# Fitting a minibinder to a bacterial PH domain-containing protein

The binder covers a mostly helical surface on a PH domain-containing protein from candidate phyla bacteria. Aromatic and sulfur-containing side chains lie there among several arginines and glutamates. All structures and outcomes here are computational predictions, and none has been measured experimentally.

Target sequence: MFSQGEREEVERWLRNFVTSHAKRESPRVEVVVAAEGPRDGRCYAVRLRLGERSAPSPGEEALELPFAEVAEGRSRMAWCEGLAARVRAMARELGEGGRGERKSA

Starting binder, 91 residues: MSEEKRRIARSLLAEAMRLNEELEAGKARDIREAVERIIRLLRRIIEILKGEKDEVEVIAKATVIAHAVRAKYPEFREEAKKVLKELEELQ

Backbone model:
């Protein structure tokens, strides 16, 4: 079980980490991090937004990351590299998606 | 920010990553000295990068290493927390 302060600290790290990598691919992307799951603060839910669009799409499940996994993973380079790759792919898809920037470019 | 500063920051990060890899592999000759050097390298990176958002990858990787120090080396926990706070402010 995580204290409120620990959850806020880990959430802030996660938001910053995801934001940094997402904005490298698409500078205007907004990162949304929320605590979901069993309501005892065990998971974060991550989405990237670009205007009215999001990745994952609203009808799809958010990227869910257990609190303990994030708290431990942020100290491991391999875990962080894996998460960064997923975030960049989401941001790239959002910027390239079938309705978005590709058609307007 | 000058290209020289970017080059220095990346070089400092590469050394910190090498030391962290040695620590993770159990190959460090002197664990205390290695961790102390990592902390000094991270602080130099922070100083060089103040106000610079261009080096997102450097900051992110430095942050990972700082978290590893905080998690694994209790003697250095408070120093690592301070480094993490400063890295967060760069983002």
């Amino acid at each position: 079980m995580f204290s409120q302060g620990e959850r806020e600290e880990v959430e802030r790290w996660l938001r910053n980490f995801v934001t940094s990598h997402a904005k490298r691919e698409s500078p205007r992307v907004e990162v949304v991090v929320a605590a979901e799951g069993p309501r005892d603060g065990r998971c974060y839910a991550v989405r990237l937004r670009l205007g009215e669009r999001s990745a994952p799409s609203p009808g799809e499940e958010a990227l869910e990351l257990p609190f303990a996994e994030v708290a431990e993973g942020r100290s491991r380079m391999a875990w962080c590299e894996g998460l960064a790759a997923r975030v960049r792919a989401m941001a790239r898809e959002l910027g390239e998606g079938g309705r978005g920037e590709r058609k307007s470019a | 920010m000058s290209e020289e500063k970017r080059r220095i920051a990346r070089s400092l990060l590469a050394e910190a990553m090498r030391l962290n890899e040695e620590l993770e592999a159990g190959k460090a000759r002197d664990i205390r000295e290695a961790v102390e050097r990592i902390i000094r390298l991270l602080r130099r990176i922070i100083e060089i990068l103040k106000g610079e958002k261009d080096e997102v990858e450097v900051i992110a990787k430095a942050t990972v290493i700082a978290h590893a120090v905080r998690a694994k080396y209790p003697e250095f926990r408070e120093e690592a927390k301070k480094v993490l706070k400063e890295l967060e402010e760069l983002q």

The binder's helix 3 makes most of the contact, running from the target's S20 and R24, past M77 and C80, to W13 and R74. Helices 1 and 4 add contacts at the sides.

Every replacement is in the binder, and each variant is built on and compared with the baseline, the best design so far.

## The contact face of helix 3

According to the structural model, V64I decreases binding. The binder's V64 rests against the target's R76, M77 and C80, whereas isoleucine yields no reliable bound structure. One extra methylene is a modest addition, so this spot probably has little spare room.

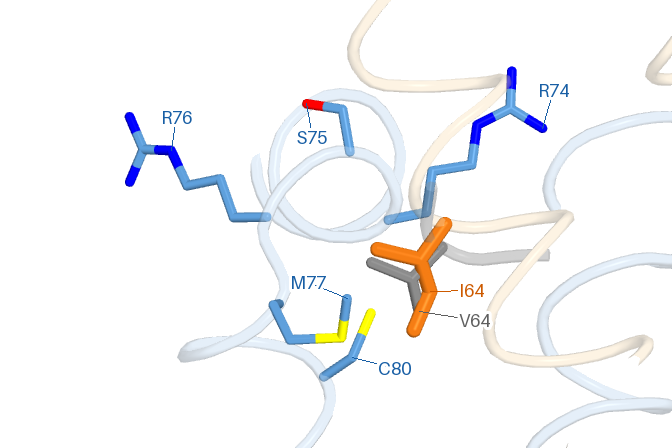
V64I beside the target's R74, S75, R76, M77 and C80, with the old side chain gray, the new one orange and target residues blue. Only one of the repeated predictions is pictured each time, with dashes for its possible hydrogen bonds; only those that persist from model to model count as bonds in the text.

The A60K variant is predicted to associate less readily than the baseline. A60 only grazes the target's H21, and with lysine the binder cannot be placed with confidence. A positive charge may be unwelcome so close to the target's R24.

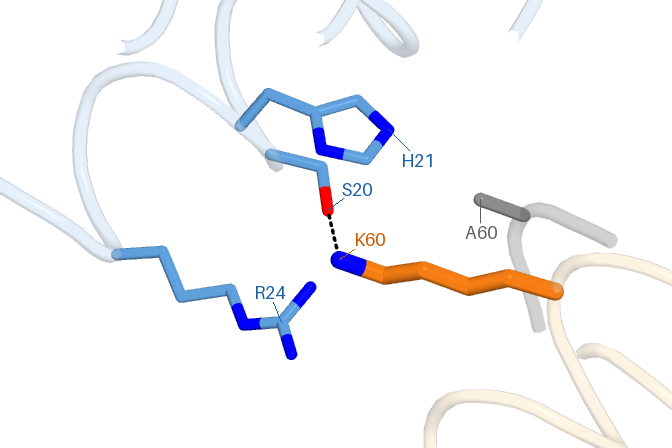
A60K with the target's S20, H21 and R24.

It seems from the model that H67N binds about as strongly as the baseline. H67 lies against the target's W13, R74 and S75. Asparagine loses W13 but keeps R74, and there is a backbone hydrogen bond to S75. The ring appears dispensable, though the starting design stays the baseline.

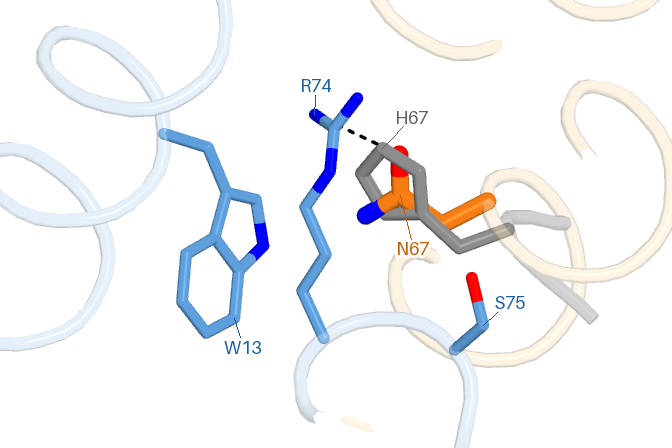
H67N with the target's W13, R74 and S75.

Combining E57W and H67K decreases predicted binding and leaves the complex uncertain. The first removes a salt bridge to the target's R24, while the second puts a positive charge where histidine meets the target's R74. Either could be responsible.

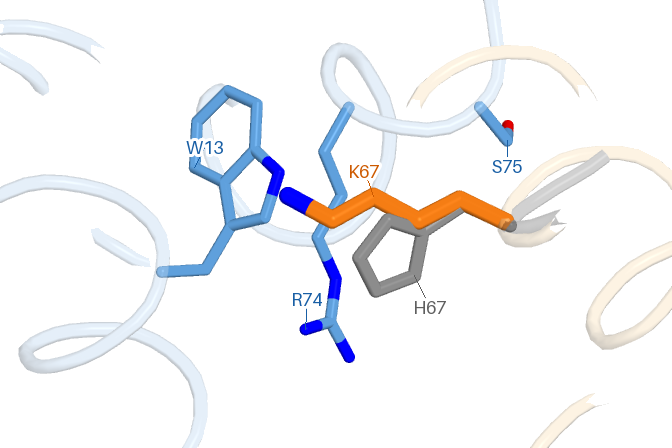
H67K, laid onto the baseline's pose, with the target's W13, R74 and S75.

## The flanks of the interface

R70N is expected to associate about as readily as the baseline. R70 forms a salt bridge with the target's E9 but also sits near the like-charged R74, so removing it may cancel an attraction and a repulsion together. That reading is tentative, since the variant has no dependable bound arrangement.

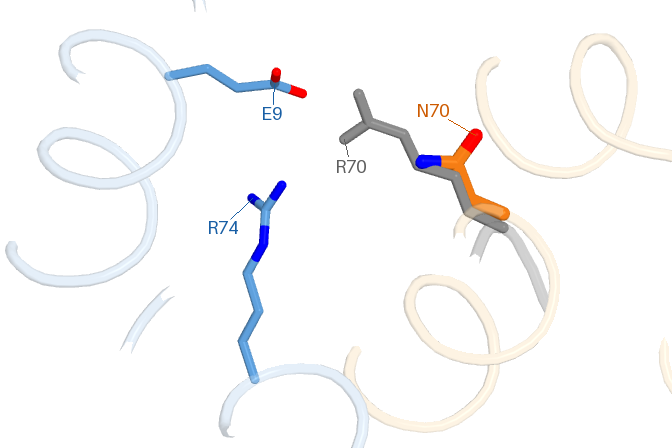
R70N with the target's E9 and R74.

The variant with V64N and R70V seems, in the model, to bind less strongly, and its placement is unresolved. Asparagine brings a polar amide to valine's contact with the target's M77 and C80, while valine at 70 gives up the E9 salt bridge. Position 64 is the likelier culprit given the single replacements, but the pair cannot prove it.

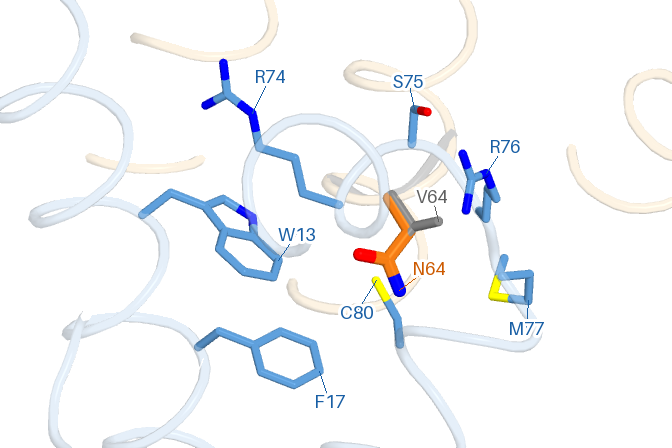
V64N, laid onto the baseline's pose, with the target's W13, F17, R74, S75, R76, M77 and C80.

According to the model, M17F with E57M decreases binding. The binder's M17, on helix 1, leans on the target's M77, and phenylalanine is stiffer and bulkier. Methionine at 57 cannot pair with the target's R24. With no trustworthy complex, the two effects remain entangled.

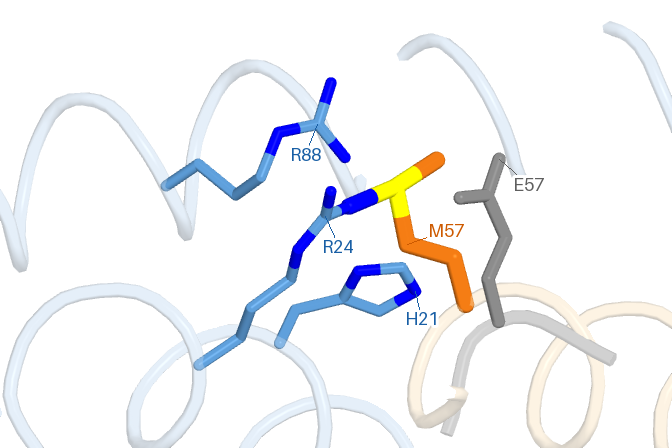
E57M with the target's H21, R24 and R88.

V56N together with A71N is predicted to associate less readily than the baseline. V56 sits against the target's S20 and R24, and A71 just brushes S75. No clear binding geometry emerges. Losing valine's nonpolar surface could matter, as could asparagine's modest preference for helices compared with alanine.

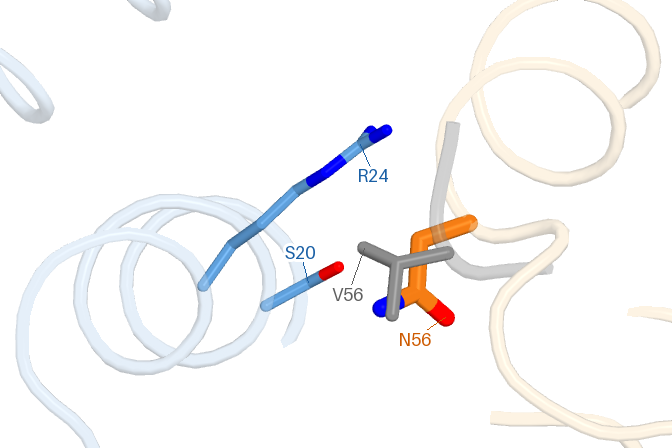
V56N with the target's S20 and R24.

It seems that V56L has about the baseline's predicted binding strength. Leucine keeps the target's S20 but loses R24. Elsewhere, the binder's A60 meets F17, H67 hydrogen-bonds to R74, and Q91 reaches N16. These gains may offset the loss, and the replacement is not kept.

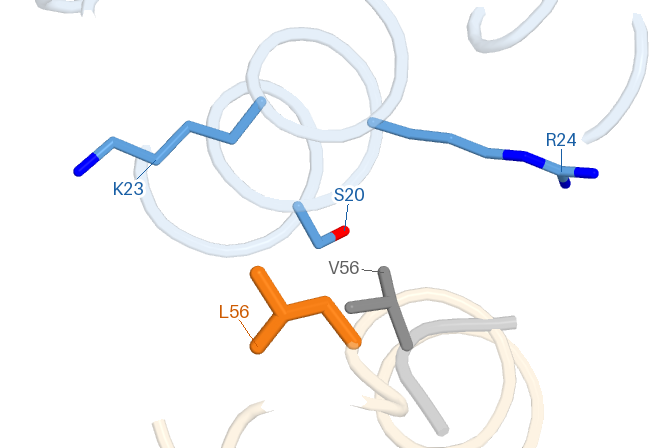
V56L with the target's S20, K23 and R24.

R70Y with E88Y leaves modelled binding essentially unaffected. The salt bridges from R70 to the target's E9 and from E88, on helix 4, to its R12 both disappear. Y70 finds no lasting partner, while Y88 settles against the target's W13. Aromatic contact may compensate, or these bridges may simply contribute little.

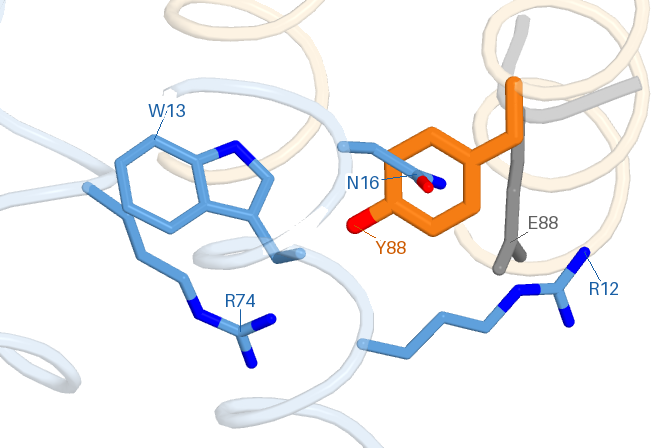
E88Y with the target's R12, W13, N16 and R74.

The variant carrying V56I and E57Q is expected to associate less readily, and cannot be positioned reliably. Both original residues contact the target's R24. Isoleucine adds bulk, and glutamine keeps glutamate's shape without its charge. Losing that charge is a plausible cause, though it is not isolated here.

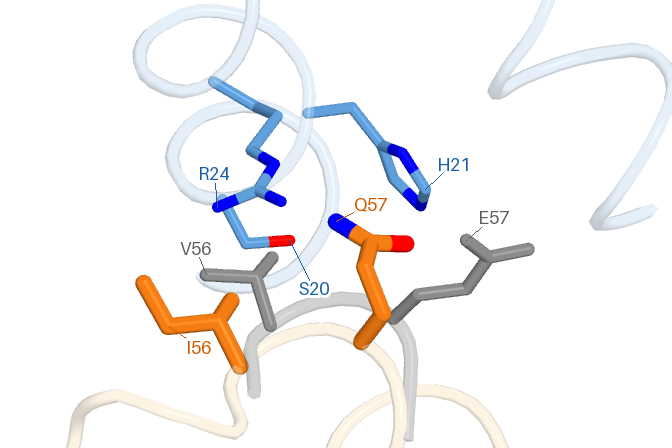
V56I and E57Q with the target's S20, H21 and R24.

## Helix 3 across the aromatic and methionine patches

The model suggests that I59V with H67Q binds about as strongly as the baseline. Neither residue at 59 holds a contact with the target. Q67 retains histidine's contact with the target's W13 and R74, hydrogen-bonds to R74's side chain and backbone, and has a backbone hydrogen bond to S75. The added bonds bring no evident net gain.

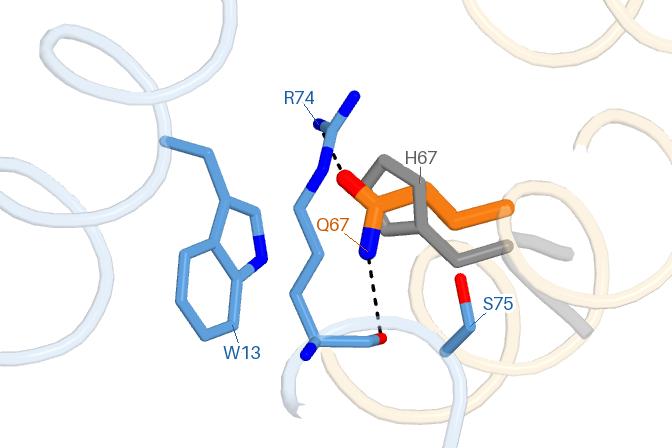
H67Q with the target's W13, R74 and S75.

According to the structural model, A60M with H67Q increases binding. Where alanine hardly reaches the target's H21, methionine lies against its F17. Q67 contacts R74 and S75, losing histidine's contact with W13. A flexible nonpolar chain suits an aromatic ring, and the previous variant hints that M60 supplies the gain, although A60M is never tested alone. Both replacements enter the baseline.

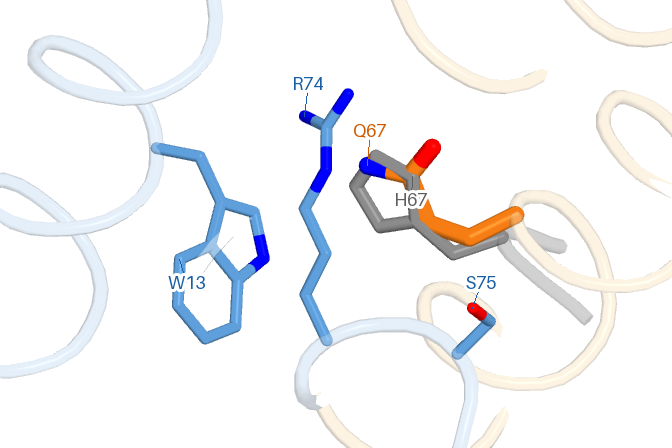
H67Q, in the variant also carrying A60M, with the target's W13, R74 and S75.

E57A is predicted to associate less readily than this new baseline. E57 now only skims the target's R24, yet alanine leaves the bound arrangement in doubt. Direct contact explains little here, so longer-range attraction to the target's arginines may be what counts.

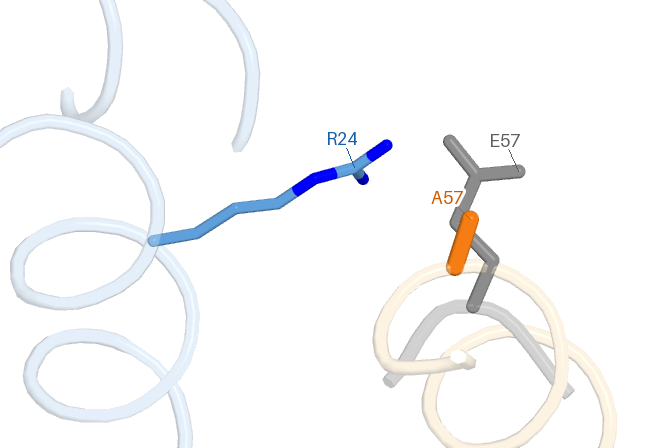
E57A with the target's R24.

K61R seems to bind about as strongly as the baseline in the model. Both side chains lie along the target's M77. Arginine adds a salt bridge to E81, and the binder's A68 gains contact with S75. Either long, positive residue apparently serves, and lysine stays.

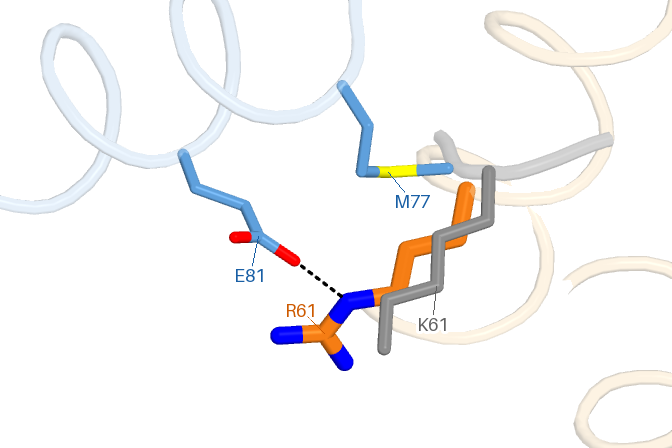
K61R with the target's M77 and E81.

V64P sharply decreases predicted binding. Valine here nestles among the target's S75, R76, M77 and C80, while proline gives no credible complex. Proline lacks the backbone NH needed for helical hydrogen bonding, so it probably distorts helix 3 at the center of the interface.

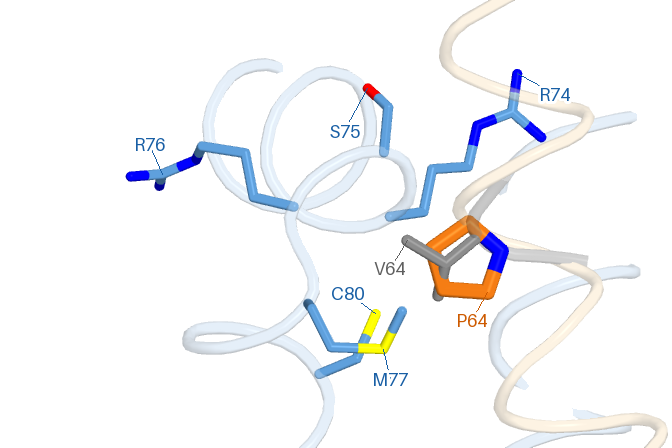
V64P, laid onto the baseline's pose, with the target's R74, S75, R76, M77 and C80.

The T63N variant is expected to associate far more readily than the baseline. Threonine scarcely touches the target's W13, whereas asparagine hydrogen-bonds to it. The amide probably has the reach and orientation to accept a bond from the indole NH. The gain comes despite losing the salt bridge from the binder's R70 to E9, and T63N joins the baseline.

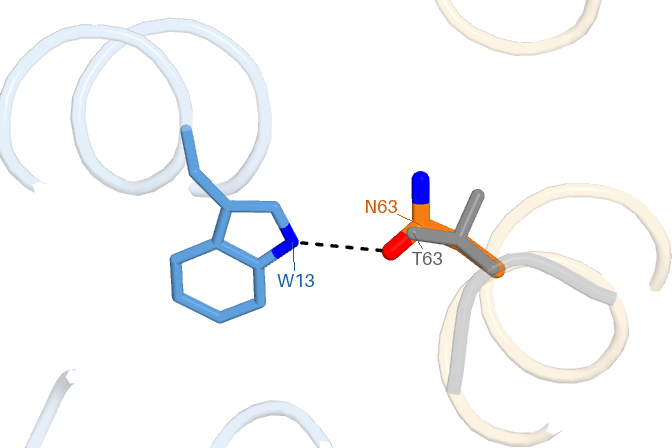
T63N with the target's W13.

It seems that E52Y with E57D leaves predicted binding about level with the baseline. Position 52, in a binder loop, has no persistent target contact with either residue. D57 trades glutamate's faint contact with R24 for a salt bridge to the target's R88, and the binder's Q91 hydrogen-bonds to S20. This fits the idea that charge matters more than length at 57. Neither replacement is kept.

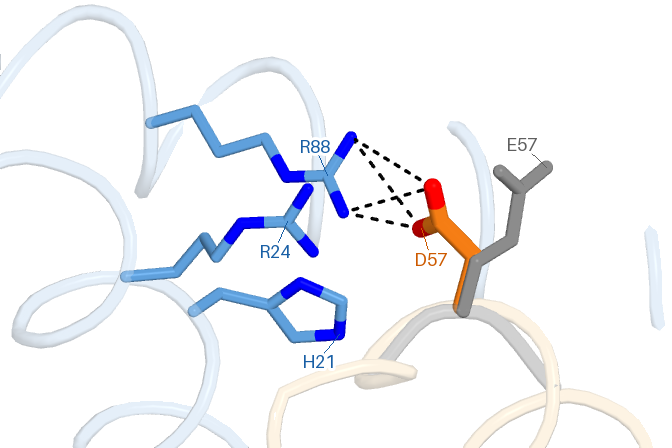
E57D with the target's H21, R24 and R88.

## The interface as a whole

The best design carries A60M, T63N and H67Q. It is predicted to bind far better than the start, with a confidently modelled interface.

Final sequence: MSEEKRRIARSLLAEAMRLNEELEAGKARDIREAVERIIRLLRRIIEILKGEKDEVEVIMKANVIAQAVRAKYPEFREEAKKVLKELEELQ

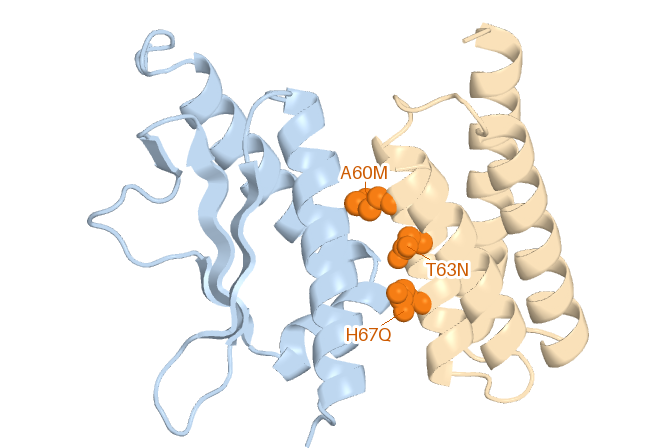
The final complex, with the target pale blue, the binder pale orange and side chains that differ from the start as orange spheres.

The predictions favor a compact nonpolar center, with the binder's V64 against the target's S75, R76, M77 and C80. The binder's M17, K61 and I65 also surround M77, and K61 pairs with E81 in the final model. The clearest gain comes from an amide at 63 that hydrogen-bonds to the target's W13. Methionine at 60, covering the target's F17 and H21, is the likely source of the other gain.

At the edges, the models favor an acidic residue at 57, near the target's arginines, and accept valine or leucine at 56. Histidine, asparagine and glutamine all suit 67, beside the target's R74 and S75, while the salt bridges from binder positions 70 and 88 look replaceable. The predictions argue against extra bulk or proline at 64, lysine at 60, and removing the negative charge at 57.